Editing a minibinder against ribonuclease VapC

The starting design was an 83-residue helical minibinder lying against ribonuclease VapC from Glycomyces, mainly through its fourth helix. All structures and binding outcomes here were predicted by computer, and none was measured in an assay.

Target sequence: MIVLDTNVISEISNPNGNERVYTWFGYLSKRKTAVTAVTVGEAWEGIVRLDEGARRKRLTDDFEGMLQEFFSGRVLPYDHAAAQHYAIISVKRSAAGLPIDKPDAQIAAICAARGFTLATRNIKDFIGTGIELINPWE

Starting binder: SKYREILSLFEGEEDIDLGEVKEVEELKEELLKALKNGDKKKAKKVAKKLIKKAKKFKDEGYEEYSDNIYFYVPVLFWAFRPQ

Backbone model:
Amino acid sequence: MIVLDTNVISEISNPNGNERVYTWFGYLSKRKTAVTAVTVGEAWEGIVRLDEGARRKRLTDDFEGMLQEFFSGRVLPYDHAAAQHYAIISVKRSAAGLPIDKPDAQIAAICAARGFTLATRNIKDFIGTGIELINPWE
Amino acid sequence: SKYREILSLFEGEEDIDLGEVKEVEELKEELLKALKNGDKKKAKKVAKKLIKKAKKFKDEGYEEYSDNIYFYVPVLFWAFRPQ
């Protein structure tokens, strides 16, 4: 299972996206891709910050459509197992002098609890979390 | 070969005919090119060919490669949707 973070989802949703990322994406399957509830929450937060109006409504409709079409049943929760992994990751990174942002630690924890790979542009943000990482841009 | 390497990504489906893998992968490239060029009629035509291939693979028990095609097509149409 490969978990897509926000920057990967944004890239494959963009008509001007990087061709290397599209090529990598062309080898995935629907059943082997997922997104975390943390990433979904970040995306909703960005939409909710917009003033009410046509743009916010369009982005809301687009995002709901994307979730239903591509990730129905594969929005991964931040559950008890993930919370246990979060504590380990957070403490280990802090002890190493490389503190990890809470949302990133939660994403890594969801992946670690399930043994899933994370696809991200920002590999360096996740080094030392103990999860397998892929950078589709490289 | 390139197509054998691609097929190795789909565990348990290594016996798919490499000629069929080549046809699918070329159609994927055609779809991307048609969408980048704004050729919606060609993109829809190529997508129909890809979906027909995906249905055939699924009927033959090649669920992983079929699922890949069923994911690739709508994601690309999503990416090139009217902005």

Along that helix, the binder's Phe71, Val75 and Trp78 covered a hydrophobic patch around the target's Phe25, Met66 and Phe70. At one end, acidic binder residues paired with the target's Arg31 and Lys32; at the other, the binder's Arg81 paired with the target's Asp62. The first two helices added contacts along the edge. Each edit was made to the running best, initially this design.

1. The first design had alanine in place of Ile16, a binder loop residue with no steady target contact. This was probably a neutral change in the prediction. Alanine made no lasting contact either, which likely explains the indifference.

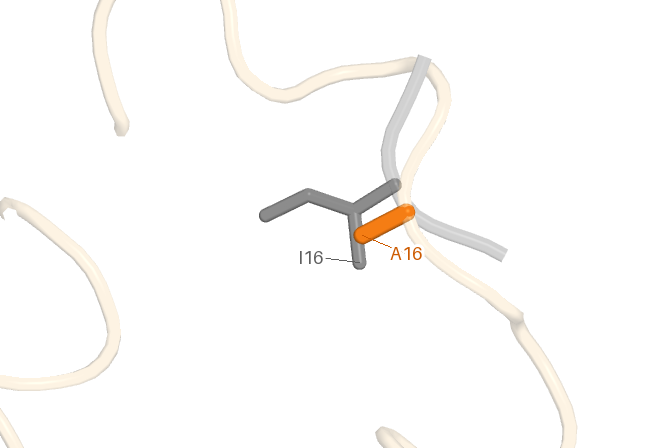
Alanine in place of Ile16, with no target residue near enough to draw; in the close-ups, old side chains are gray, new ones orange and target residues blue. These views use one predicted model apiece and draw its polar contacts as dashes; only those that persist from model to model count as bonds in the text.

2. Phenylalanine went in place of Glu64, which formed salt bridges from the fourth helix to the target's Arg31 and Lys32. With this edit, the binder was expected to bind equally well. The ring lay against Arg31, and the binder's Glu25 gained contact with the target's Tyr27. The new packing may have offset the lost charge pairs.

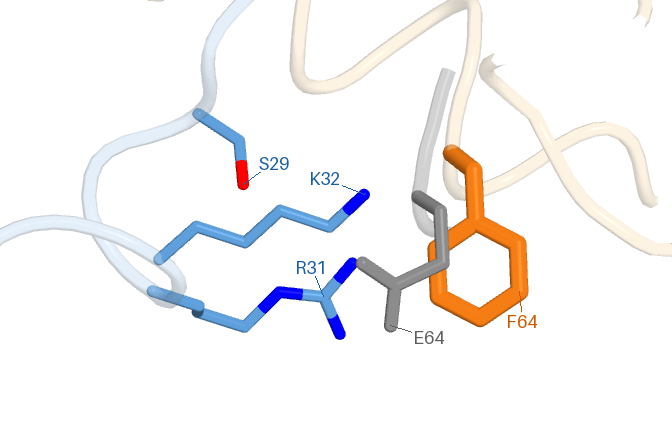
Phenylalanine in place of Glu64, with the target's Ser29, Arg31 and Lys32.

3. Next came valine in place of Ile6, which rested on the target's Tyr27 from the first helix. The prediction showed no change from the running best. Valine kept the contact, so isoleucine's extra carbon apparently added little.

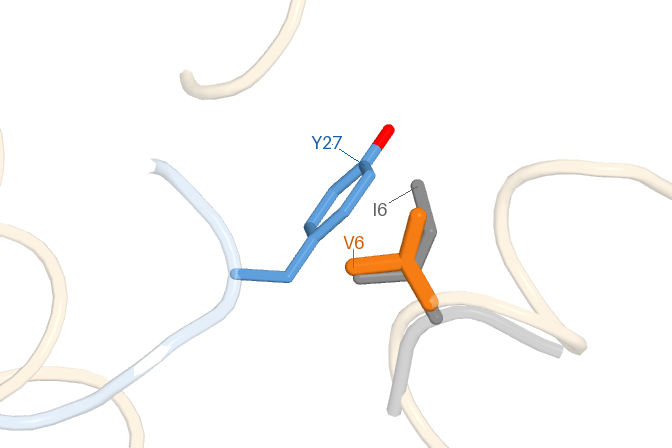
Valine in place of Ile6, with the target's Tyr27.

4. This design had tyrosine in place of Asn68, a fourth-helix residue hydrogen-bonded to the backbone of the target's Gly26 and Leu28. It was predicted to grip just as firmly as the running best. Tyrosine lay against Gly26 and Tyr27 instead, seemingly an even trade of hydrogen bonds for packing.

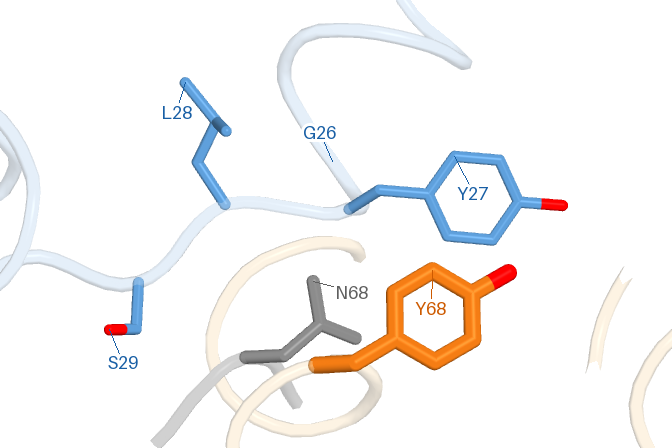
Tyrosine in place of Asn68, with the target's Gly26, Tyr27, Leu28 and Ser29.

5. Tyrosine went in place of Trp78, which hydrogen-bonded to the target's Ser13 and touched Asp62, Met66 and Phe70. The edit had no appreciable effect on predicted binding. Tyrosine covered much the same surface and bonded to the backbone of Asp62, suggesting that either aromatic could serve.

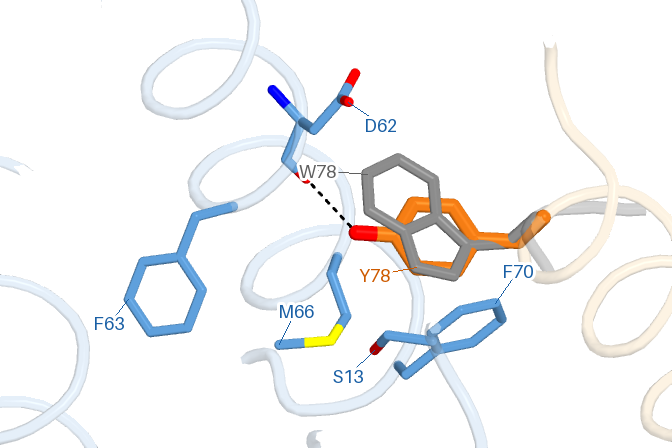
Tyrosine in place of Trp78, with the target's Ser13, Asp62, Phe63, Met66 and Phe70.

6. The next design put tryptophan in place of Phe71, which sat against the target's Phe25, Ser29, Lys30, Thr33 and Phe70. The computed result was a large gain, and this became the running best. Tryptophan kept those neighbours, reached Gly26 and Leu28, and hydrogen-bonded to the backbone of Phe25. The larger ring probably filled the site more fully, although some binder contacts elsewhere were lost.

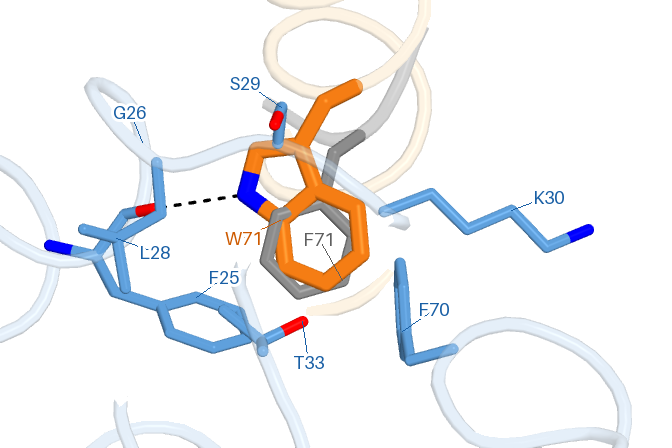
Tryptophan in place of Phe71, with the target's Phe25, Gly26, Leu28, Ser29, Lys30, Thr33 and Phe70.

7. Valine went in place of Lys36, which made a salt bridge from the second helix to the target's Glu19. The prediction pointed to a worse binder. Valine made no steady contact, and the binder's Lys28 and Phe80 left the target's Tyr27 and Tyr22, respectively. Valine is poorly suited to helices and may have disturbed this edge of the interface.

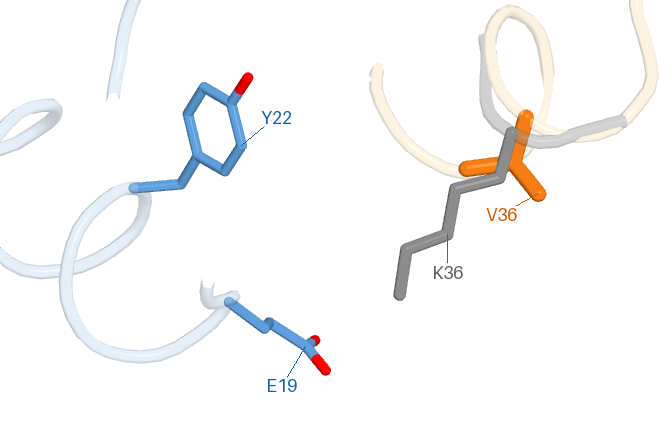
Valine in place of Lys36, with the target's Glu19 and Tyr22.

8. This design had aspartate in place of Lys28, a second-helix residue leaning on the target's Tyr27. It was expected to bind far worse. Aspartate hydrogen-bonded to Tyr27, but the binder's Glu25 lost its own bond there, and salt bridges to the target's Arg31 and Lys32 broke. Despite new contacts elsewhere, reversing the charge near Glu25 may have shifted the binder unfavorably.

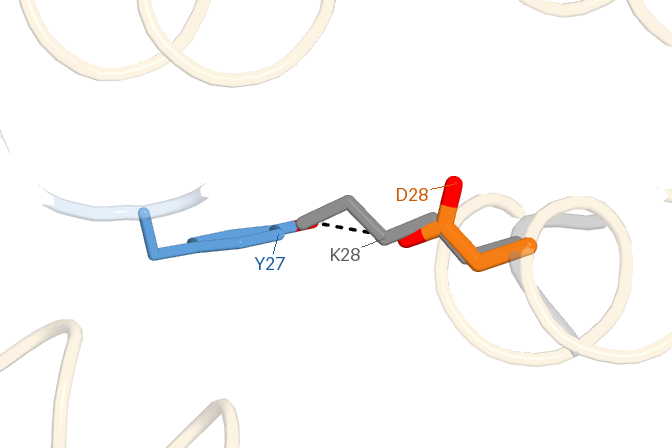
Aspartate in place of Lys28, with the target's Tyr27 and the old binder superimposed on the new pose.

9. Next came glutamine in place of Pro74, which only grazed the target's Glu69 and Phe70 from the fourth helix. The prediction was an improvement, making this the running best. Glutamine hydrogen-bonded to Glu69 and lay against Phe70. Its reach probably helped, and removing a proline may also have steadied the helix.

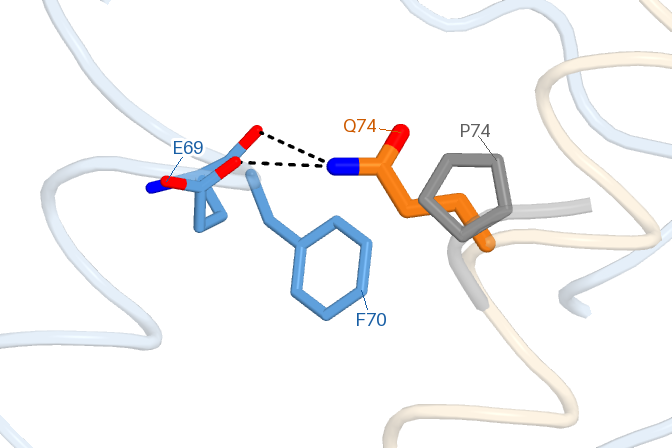
Glutamine in place of Pro74, with the target's Glu69 and Phe70.

10. Isoleucine went in place of Val46, a third-helix residue without steady target contact. The resulting binder was modelled as holding on just as firmly. Isoleucine also stayed off the target, so this conservative edit probably left the interface alone.

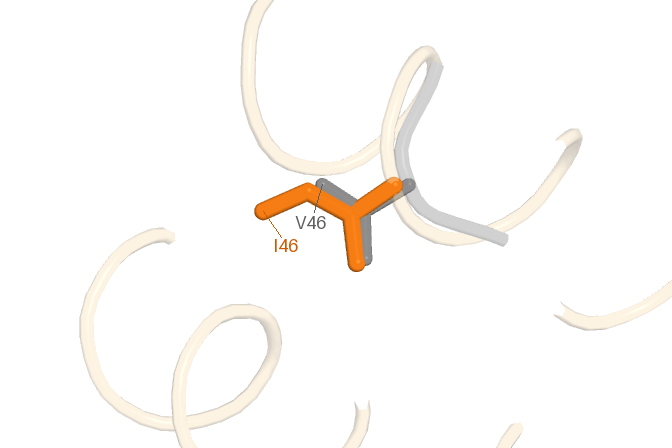
Isoleucine in place of Val46, with no target residue near enough to draw.

11. This design had glycine in place of Lys36, still paired with the target's Glu19. The edit left predicted binding about the same. Glycine lost the salt bridge, as valine had, so that bridge seemed dispensable. Glycine also suits helices poorly, and the two edits were made on different running bests, leaving valine's penalty without a clear explanation.

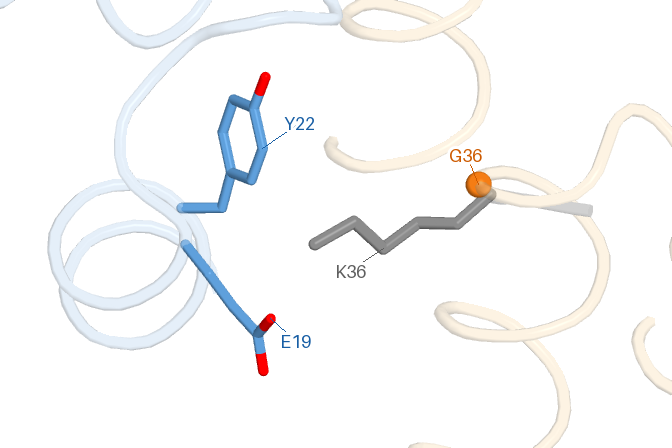
Glycine in place of Lys36, with the target's Glu19 and Tyr22.

12. Lysine went in place of Val75, which sat on the target's Phe25, Gly26 and Phe70. The computed result was a large loss relative to the running best. The binder could no longer be placed reliably, so no new contacts could be read. Burying a charge against the aromatic patch was the likely problem.

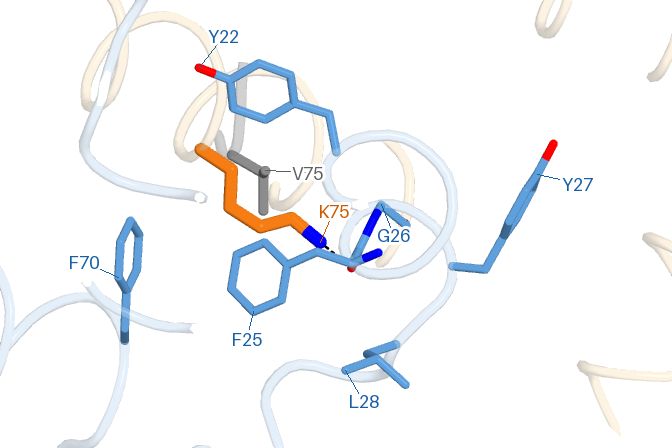
Lysine in place of Val75, with the target's Tyr22, Phe25, Gly26, Tyr27, Leu28 and Phe70.

13. Next came arginine in place of Ala79, which lightly brushed the target's Ile12 through Pro15 from the fourth helix. By prediction this was probably a better binder, and it became the running best. Arginine formed a salt bridge with the target's Glu19 and lay along Tyr22. Its length and charge appeared to suit an acid beside an aromatic ring.

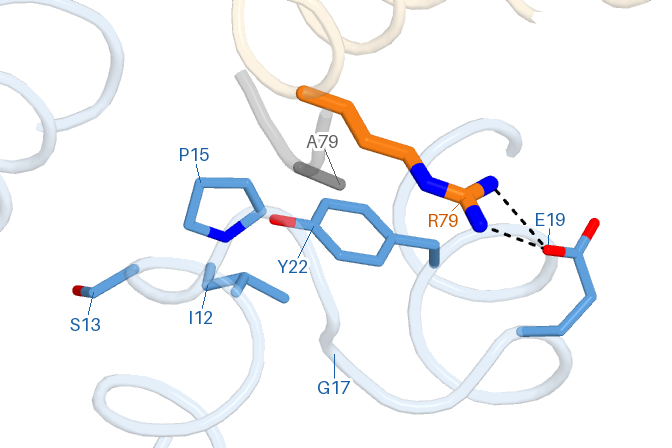
Arginine in place of Ala79, with the target's Ile12, Ser13, Pro15, Gly17, Glu19 and Tyr22.

14. This design had histidine in place of Trp71, which bonded to the backbone of the target's Phe25 and filled the site between Phe70 and the Leu28 to Thr33 loop. It was expected to bind far worse. Histidine kept the hydrogen bond but lost Leu28, Ser29 and Thr33, and the binder's Arg79 lost its salt bridge. The ring was probably too small and polar.

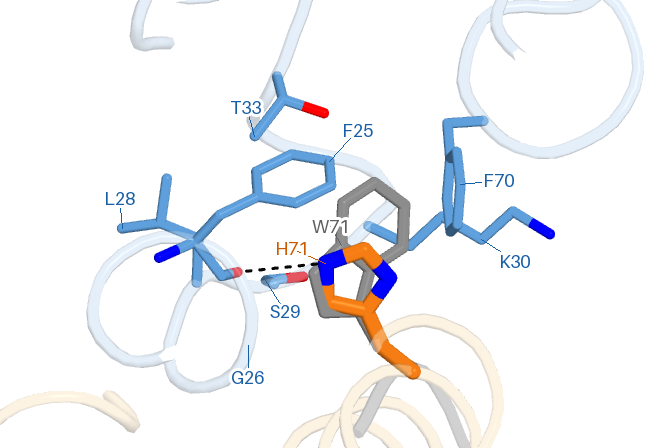
Histidine in place of Trp71, with the target's Phe25, Gly26, Leu28, Ser29, Lys30, Thr33 and Phe70.

15. Phenylalanine went in place of Trp71, in that same site. The prediction showed no real change from the running best. Phenylalanine lacked the hydrogen bond but kept all the packing except on the target's Thr33. Unlike in the starting design, it reached Gly26 and Leu28, perhaps because the intervening edits had reseated the helix. Hydrophobic coverage thus seemed to matter more than the bond.

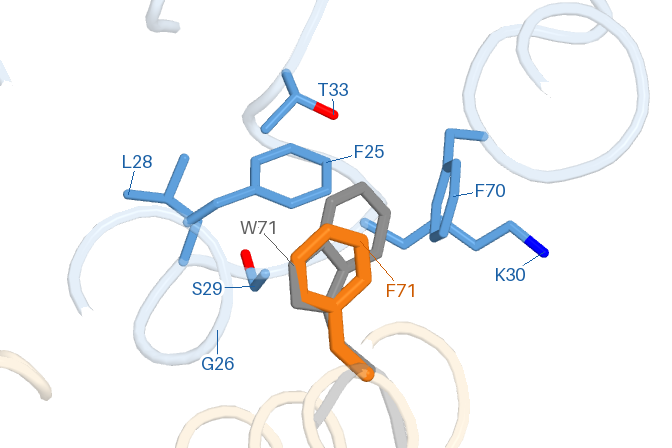
Phenylalanine in place of Trp71, with the target's Phe25, Gly26, Leu28, Ser29, Lys30, Thr33 and Phe70.

16. Next came tyrosine in place of Arg79, which engaged the target's Glu19 and Tyr22. This binder was predicted to grip less firmly. Tyrosine kept Tyr22 and bonded to the backbone of Pro15 and Gly17, but the salt bridge was gone and the binder's Trp78 lost contacts. Neutral hydrogen bonds apparently did not compensate.

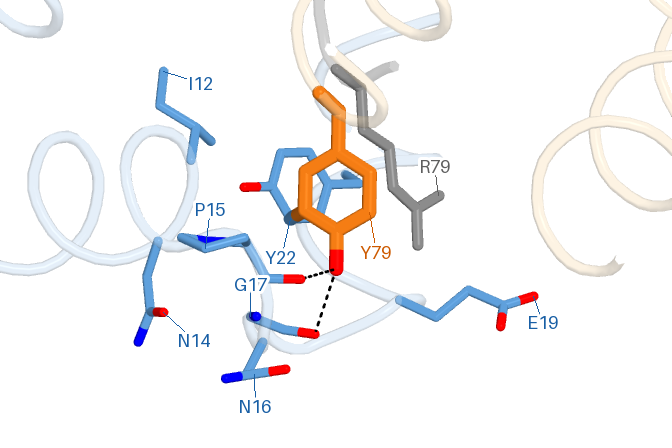
Tyrosine in place of Arg79, with the target's Ile12, Asn14, Pro15, Asn16, Gly17, Glu19 and Tyr22.

17. This design had phenylalanine in place of Arg79, the partner of the target's Glu19 and Tyr22. The edit weakened predicted binding. The ring touched Pro15, Gly17 and Tyr22 but could not pair with Glu19. Both aromatics falling short suggested that charge mattered here.

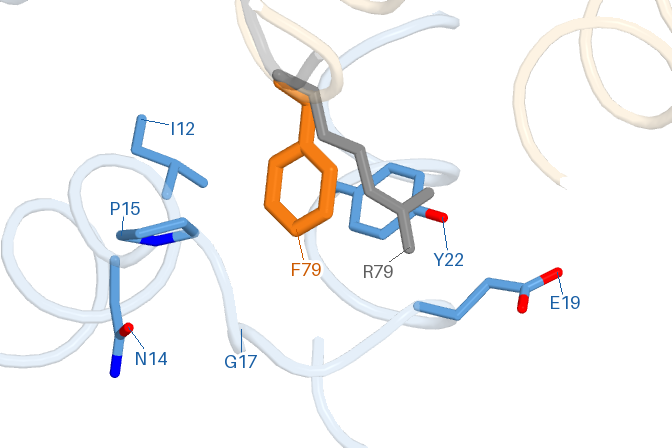
Phenylalanine in place of Arg79, with the target's Ile12, Asn14, Pro15, Gly17, Glu19 and Tyr22.

18. Tryptophan went in place of Val75, on the target's Phe25, Gly26 and Phe70. The computed result was parity with the running best. Tryptophan spread to Ile12 and Tyr22, bonding to the latter's backbone, while the binder's Lys36, Trp78 and Arg81 lost polar contacts. The position seemed to tolerate bulk where it had not tolerated lysine's charge.

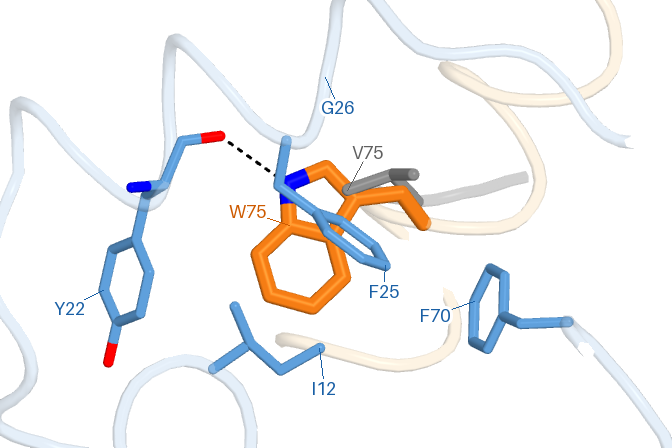
Tryptophan in place of Val75, with the target's Ile12, Tyr22, Phe25, Gly26 and Phe70.

19. This design had phenylalanine in place of Arg81, a loop residue that paired with the target's Asp62, bonded to the backbone of Ser13 and touched Pro15. The prediction pointed to a far worse binder. Phenylalanine made no steady contact, and the binder's Trp71 lost some packing. Arginine had probably anchored this end of the helix.

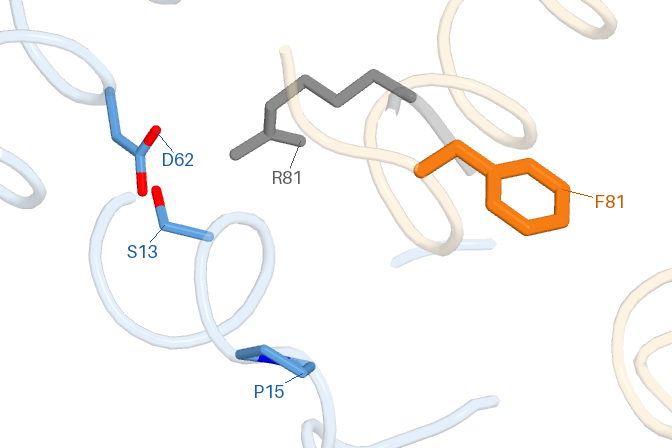
Phenylalanine in place of Arg81, with the target's Ser13, Pro15 and Asp62.

The best design overall was design 13, carrying tryptophan in place of Phe71, glutamine in place of Pro74 and arginine in place of Ala79. It was predicted to bind far better than the start, with a confidently modelled interface.

Final binder: SKYREILSLFEGEEDIDLGEVKEVEELKEELLKALKNGDKKKAKKVAKKLIKKAKKFKDEGYEEYSDNIYWYVQVLFWRFRPQ

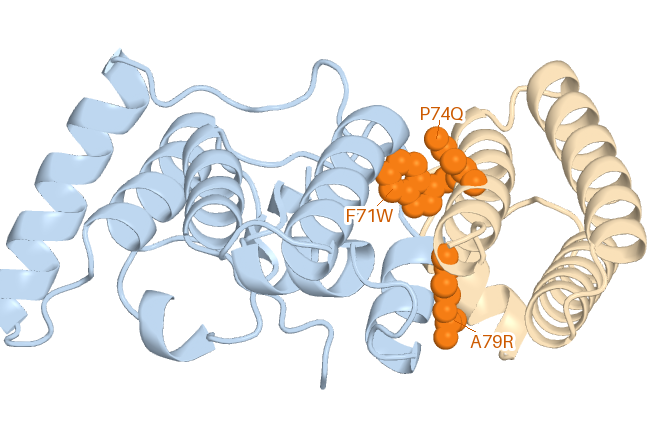
The final complex, with the target pale blue, the binder pale orange and side chains differing from the start as orange spheres.

Against this target, the predictions favored a helix with a hydrophobic face across the target's Phe25 and Phe70. On the binder, that meant a large aromatic at 71 (tryptophan, or phenylalanine once the other edits were present), a nonpolar side chain at 75, and tryptophan or tyrosine at 78. Around this core they favored long polar side chains: glutamine at 74 for the target's Glu69, arginine at 79 for Glu19, and arginine at 81 for Asp62. They disfavored histidine at binder position 71, lysine at 75, aromatics replacing either arginine, aspartate at 28 and, for less clear reasons, valine at 36.